User: The target is a SnoaL-like domain-containing protein from Nocardiaceae: MSEITHADVVYGVQTAIAMYTQALDTGRTDDIVATFGAEATSEIDGVGTFQGHDALQEVYAGMVPTAPQRHLVGNIVITSWTAGEAAATSDLVFLLRGENGWAVQLLGRYEDVLVRDGDAWLFRSRKLSLTM

The starting design is an 82-residue minibinder: VVELNFPSIPEEDDDAFSKRFDKRVKIILKYNPDGDDSDSSLSAEEFIDSGDPFYRLRSEANKKNLDISDKQLKKVLILFII

In silico complex, binder last:
Amino acid sequence: MSEITHADVVYGVQTAIAMYTQALDTGRTDDIVATFGAEATSEIDGVGTFQGHDALQEVYAGMVPTAPQRHLVGNIVITSWTAGEAAATSDLVFLLRGENGWAVQLLGRYEDVLVRDGDAWLFRSRKLSLTM
Amino acid sequence: VVELNFPSIPEEDDDAFSKRFDKRVKIILKYNPDGDDSDSSLSAEEFIDSGDPFYRLRSEANKKNLDISDKQLKKVLILFII
Repeated sequence: MSEITHADVVYGVQTAIAMYTQALDTGRTDDIVATFGAEATSEIDGVGTFQGHDALQEVYAGMVPTAPQRHLVGNIVITSWTAGEAAATSDLVFLLRGENGWAVQLLGRYEDVLVRDGDAWLFRSRKLSLTM
Repeated sequence: VVELNFPSIPEEDDDAFSKRFDKRVKIILKYNPDGDDSDSSLSAEEFIDSGDPFYRLRSEANKKNLDISDKQLKKVLILFII
């Protein structure tokens, strides 16, 4: 098949981020975990690092939404890439629907490393930092 | 400059809150079982009112007789707000 281009990497990374984000906001825990490689890490600054699908399953199962919510991710920058690996940074705005309507719950920043696995790009590591 | 929002714990009834609290405590205790200081200087030095959600979590921990440090409970708080 043809070589992986920068555009292919950008699209693959953005797709992985979107899939993770929508799965999180809809409580689809298995789908969240499926965006990670088998030995991947999710780091939540101020909490800790969780490695491997079993740990990720436990952590994300505890994050099933109890109210309407949206994690919106933008400003996605590919900071380095090859045909098999990419690093990206992005910004997070987390919106939560409360009694008085939708409000910004927090702002954050992701630092991600992804690896290509067939037609998909999977997180090798994902770090969330709160920027407020 | 305008400050827009402060993180808060989502509203829910007491039973739902208690179950979510238990799940988050279980995660924190499993993956951060100790290695912290039971004399959390942040808890002692910051006015306790700086985290109204933190008070709610500490109150729940006290009701359940949980042996959980302020440092661990702050990690639970983060899991509530993200």

How does it sit on the target?

Expert: Every structure and binding outcome here is a computed prediction, with no experimental measurement behind it. The binder's first helix lays I27, K30 and Y31 against target F50 and the helix spanning A55 to V59. Its fourth helix brings K75, I78 and L79 to target V47. The last residue, I82, nestles among target I44, M63, L128 and L130, while the backbones of binder S8 and I81 hydrogen-bond to target Q105.

User: The first trial is K23L with L79P. Might this variant be expected to bind more poorly, or more tightly?

Expert: Far poorer binding is expected, and no reliable pose emerges. K23, in the first helix, has no stable target contact to lose, whereas L79 rests on target V47. Proline probably distorts the fourth helix, though the two mutations are not separated. The starting design remains the template, meaning the best design so far.

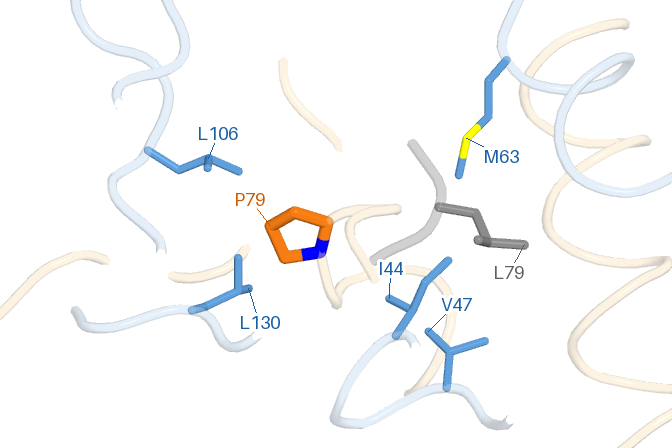
L79P laid onto the earlier pose near target I44, V47 and M63, with the old side chain gray, the new one orange and target residues blue. Each close-up shows one of several predicted models, with close polar atoms joined by dashes; the description keeps to bonds found in a majority of the models.

User: Imagine a version that differs from the template only by R24L and D39S. How would its affinity compare?

Expert: Its predicted affinity is much higher, and it becomes the template. In the first helix, R24 hydrogen-bonds to the backbone of target G62, and leucine packs against that glycine instead. Glycine leaves an exposed patch that may suit a nonpolar side chain. Loop position 39 makes no lasting contact either way, but removing its charge could also help.

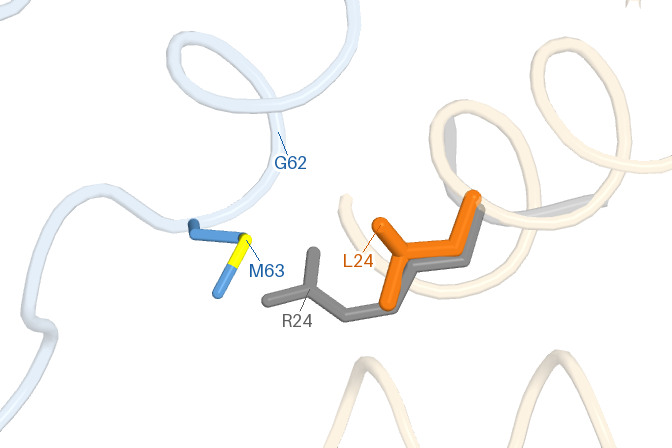
R24L beside target G62 and M63.

User: Give me a call on S41F with L79Q: keep, cut, or indifferent?

Expert: Cut; predicted binding worsens sharply. Loop residue S41 only grazes target D45, and phenylalanine finds no steady partner. L79 touches target V47 and V59 in this template, but glutamine keeps only V47. Binder K23 gains target A61, while I27 loses F50 and I82 loses I44 and L128. A polar amide seems ill suited to this greasy patch.

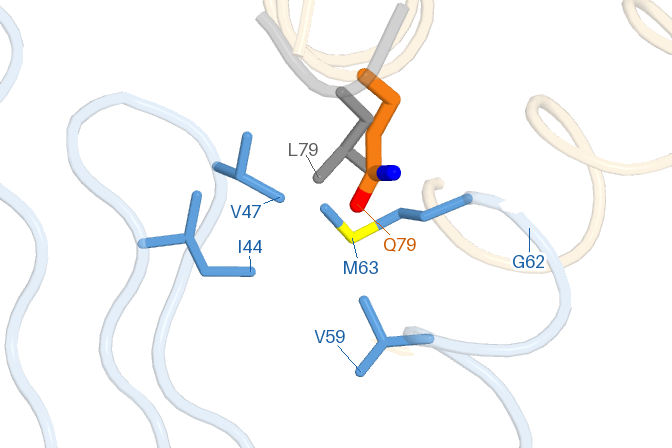
L79Q among target I44, V47 and V59.

User: Following N5D and L79G, how does the binder compare with the template?

Expert: It is predicted to bind much worse, so both are dropped. Loop position 5 stays clear of the target, while G79 loses target V59 and scarcely reaches V47. Binder K75 also loses its hydrogen bond to V47, and I82 leaves target I44. All three replacements of L79, each with a different companion, fare badly, suggesting that its hydrophobic bulk matters.

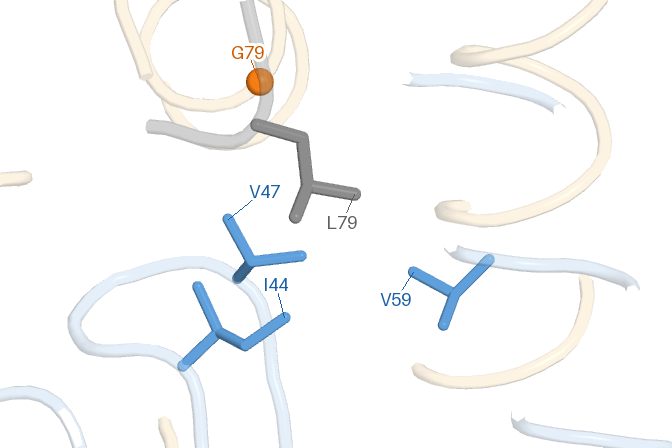
L79G near target I44, V47 and V59.

User: Is the variant with N32F and S40I worse or better at binding than the template?

Expert: It's predicted to be better, and becomes the template. In the loop after the first helix, N32 only brushes target V47 and G48, whereas phenylalanine lies against both and reaches F50. Farther along, isoleucine at 40 meets target G46, where serine has no regular contact. Both add nonpolar coverage, so either may contribute.

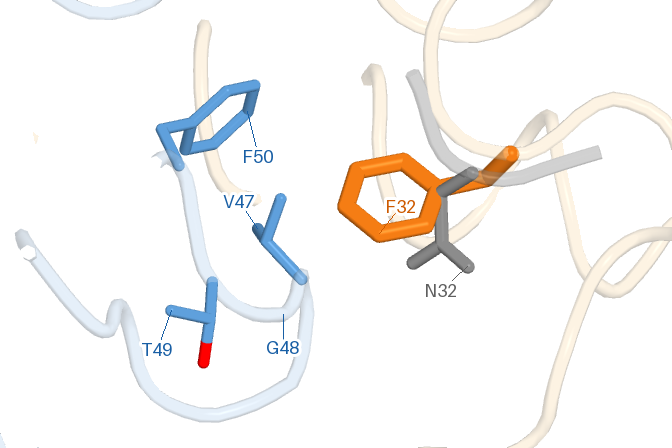
N32F beside target V47, G48 and F50.

User: Explain whether R20K with Y55K gains or loses affinity.

Expert: Neither; predicted affinity is about the same, and the template stays. R20, in the first helix, hydrogen-bonds to the backbone of target V64, while lysine just skims G62. Position 55, in the third helix, is off the interface. Binder E11 takes over from E12 in bonding to target T66. The arginine's bond appears dispensable or compensated.

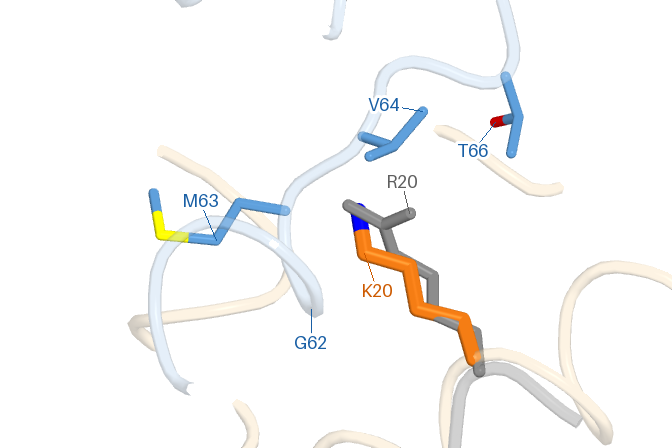
R20K near target G62, V64 and T66.

User: Might S8R with I78S be expected to bind more poorly, or more tightly?

Expert: Much poorer binding is expected, with no dependable pose, so neither is kept. Loop residue S8 bonds to target Q105 through its backbone, and I78 in the fourth helix leans on V47. Arginine may crowd the first site, or serine may strip nonpolar surface from the second.

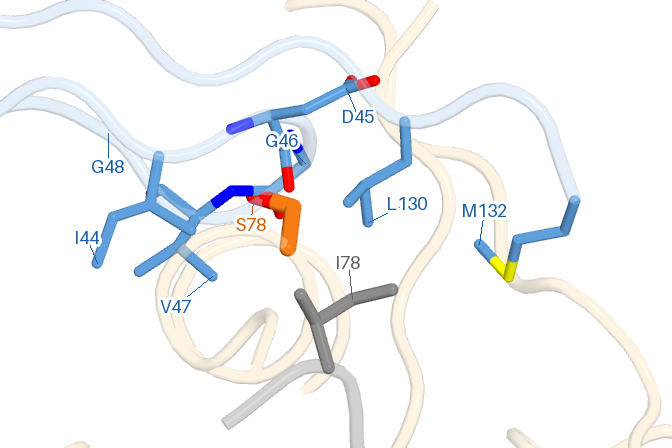
I78S laid onto the earlier pose near target G46, V47 and L130.

User: Imagine the template with only S43H and I78L changed. How would its affinity compare?

Expert: Higher affinity is predicted, making this the new template. In the second helix, S43 hydrogen-bonds to the backbones of target L130 and M132. Histidine gives up those bonds, keeps contact with T131 and packs against M132. Leucine at 78 retains target V47 and adds G46. Broader packing plausibly explains the gain, from either mutation or both.

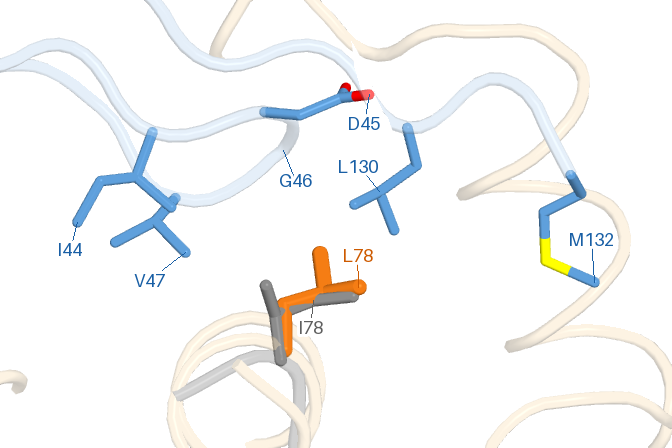
I78L beside target G46 and V47.

User: Give me a call on E12R with S38D: keep, cut, or indifferent?

Expert: Cut; predicted binding worsens. Both sit in loops. R12 trades the glutamate's contact with target T66 for a salt bridge to E99. D38 loses the serine's hydrogen bond to the backbone of target V47, and binder R20 and S41 also lose bonds to the target's backbone. An exposed salt bridge may not repay those losses.

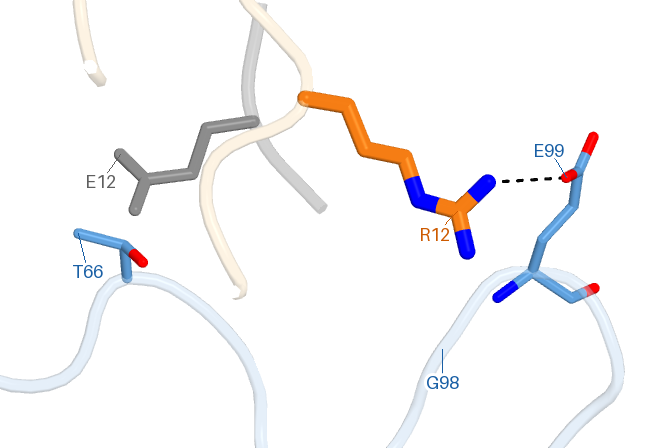
E12R near target T66, G98 and E99.

User: Following P7N and Y31R, how does the binder compare with the template?

Expert: It is predicted to bind worse, so the template stands. In the opening loop, P7 touches target M132, and asparagine lets go. Y31 lies on target F50, A55 and E58 and hydrogen-bonds to E58. Arginine keeps F50 and A55 but loses E58 despite its opposite charge, and binder I27 slips off F50. The flat ring probably fits better.

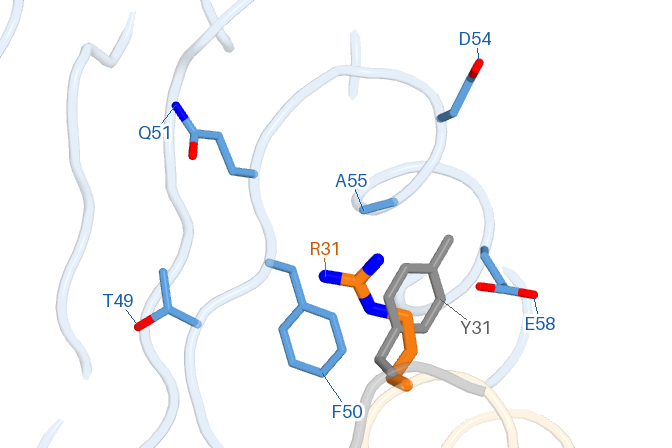
Y31R near target F50, A55 and E58.

User: Is the variant with S8Y and I82S worse or better at binding?

Expert: It's predicted to be far worse, with no trustworthy pose, and is discarded. I82 sits among target I44, M63 and L128, a hydrophobic pocket that serine would hardly fill. However, this is again a large side chain replacing S8 beside target Q105, so crowding there could also be responsible.

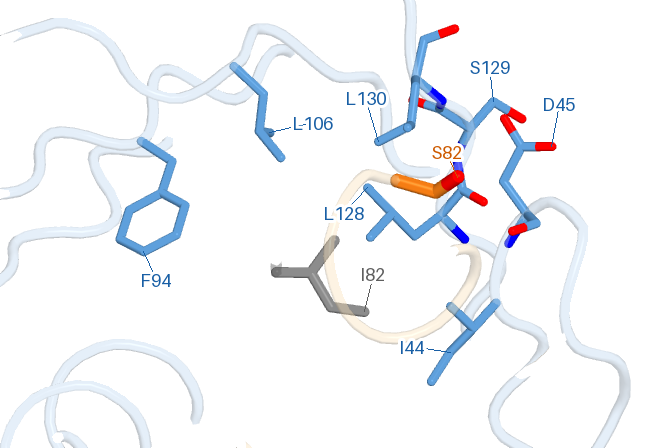
I82S laid onto the earlier pose near target I44, F94 and L128.

User: Explain whether K23R with F32M gains or loses affinity.

Expert: It loses predicted affinity, and neither mutation stays. In this template K23 hydrogen-bonds to the backbone of target A61 and touches G62; arginine keeps only G62. M32 reaches target V47, G48 and F50 just as phenylalanine does, but binder L79 loses V59. The missing bond or methionine's greater flexibility could account for it.

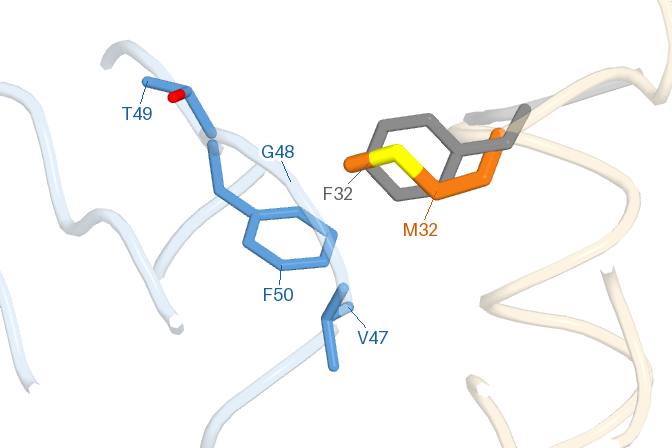
F32M beside target V47, G48 and F50.

User: Might F6L with Y31M be expected to bind more poorly, or more tightly?

Expert: Poorer binding is expected, leaving the template unchanged. Loop position 6 has no persistent target contact either way. M31 still covers target F50, A55 and E58 but lacks tyrosine's hydrogen bond to E58. As with Y31R, binder I27 loses F50, hinting that tyrosine also helps seat the helix.

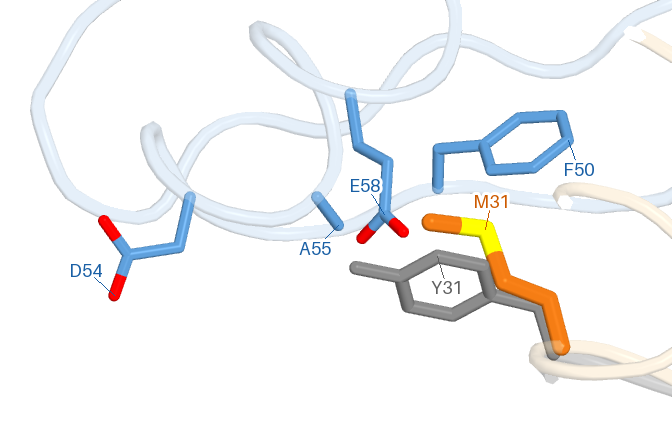
Y31M near target F50, A55 and E58.

User: Imagine changing only P7M and K30E. How would affinity compare?

Expert: Lower affinity is predicted, so both are set aside. M7 shifts from target M132 to L106 and L130. In the first helix, K30 forms a salt bridge with target E58, and glutamate puts two negative charges together instead. Repulsion is the likely cost, although losing proline's rigidity may add to it.

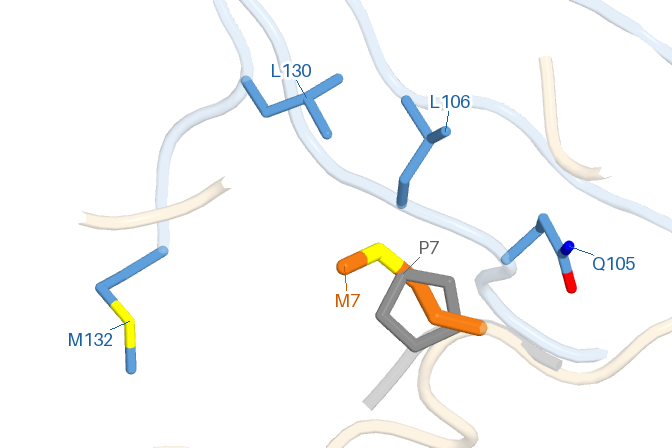
P7M near target L106, L130 and M132.

User: Give me a call on F32V with L78I: keep, cut, or indifferent?

Expert: Cut; predicted binding worsens. The smaller V32 keeps target V47 and F50 but misses G48. I78 touches target G46 and V47 as leucine does, while binder H43 loses T131 and L79 loses V59. Both new side chains branch close to the backbone, which may loosen the fit.

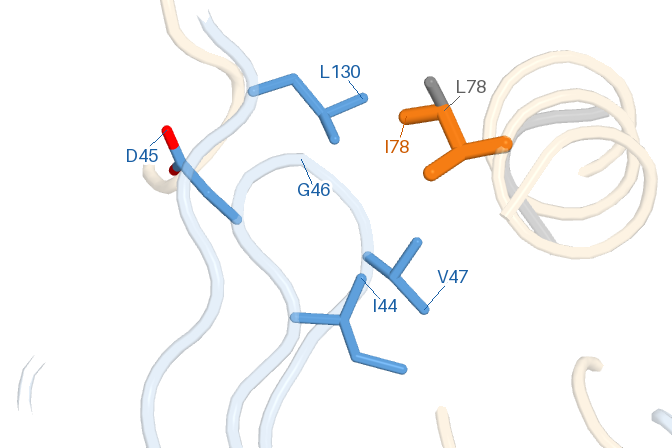
L78I beside target G46 and V47.

User: Following F32Y and A44L, how does the binder compare with the template?

Expert: It is predicted to bind worse, and neither is adopted. Y32 gains a hydrogen bond to the backbone of target T49 but leaves V47. In the second helix, L44 adds target D45 and M132 to alanine's contact with L130. Meanwhile, binder S39 and S41 lose backbone hydrogen bonds with target G46 and D45, perhaps because the added bulk displaces their loop.

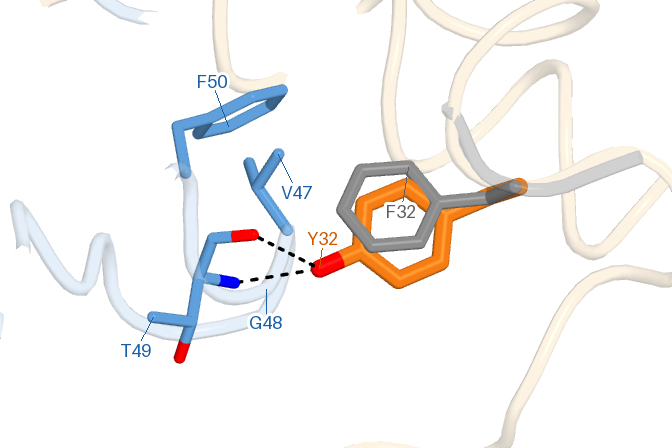
F32Y near target V47, T49 and F50.

User: Which design is best overall?

Expert: The one carrying R24L, D39S, N32F, S40I, S43H and I78L, predicted to bind far better than the start and with a confidently modelled interface: VVELNFPSIPEEDDDAFSKRFDKLVKIILKYFPDGDDSSISLHAEEFIDSGDPFYRLRSEANKKNLDISDKQLKKVLLLFII

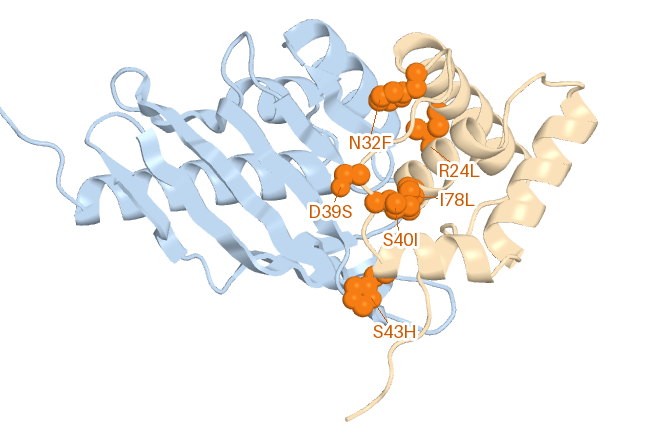
The final complex, with the target pale blue, the binder pale orange and side chains that differ from the start as orange spheres.

User: What does this target want from a binder?

Expert: The predictions favor close nonpolar packing around target I44 to F50 and V59 to M63, though paired mutations make each position's role an inference. Binder L79 has the strongest support, alongside I82 in the pocket, L78 and F32 over target V47, and L24 on G62. I40 and H43 extend the coverage. At the edge, the predictions favor tyrosine at 31 and a positive charge at 30, both facing target E58.

They disfavor proline, glycine or glutamine at 79, serine at 78 or 82, an acid at 30, and swapping out Y31 or F32. Large side chains at 8 or 44 are also suspect, as is anything that disturbs the hydrogen bonds from binder S38, S39 and S41 to target D45 through V47.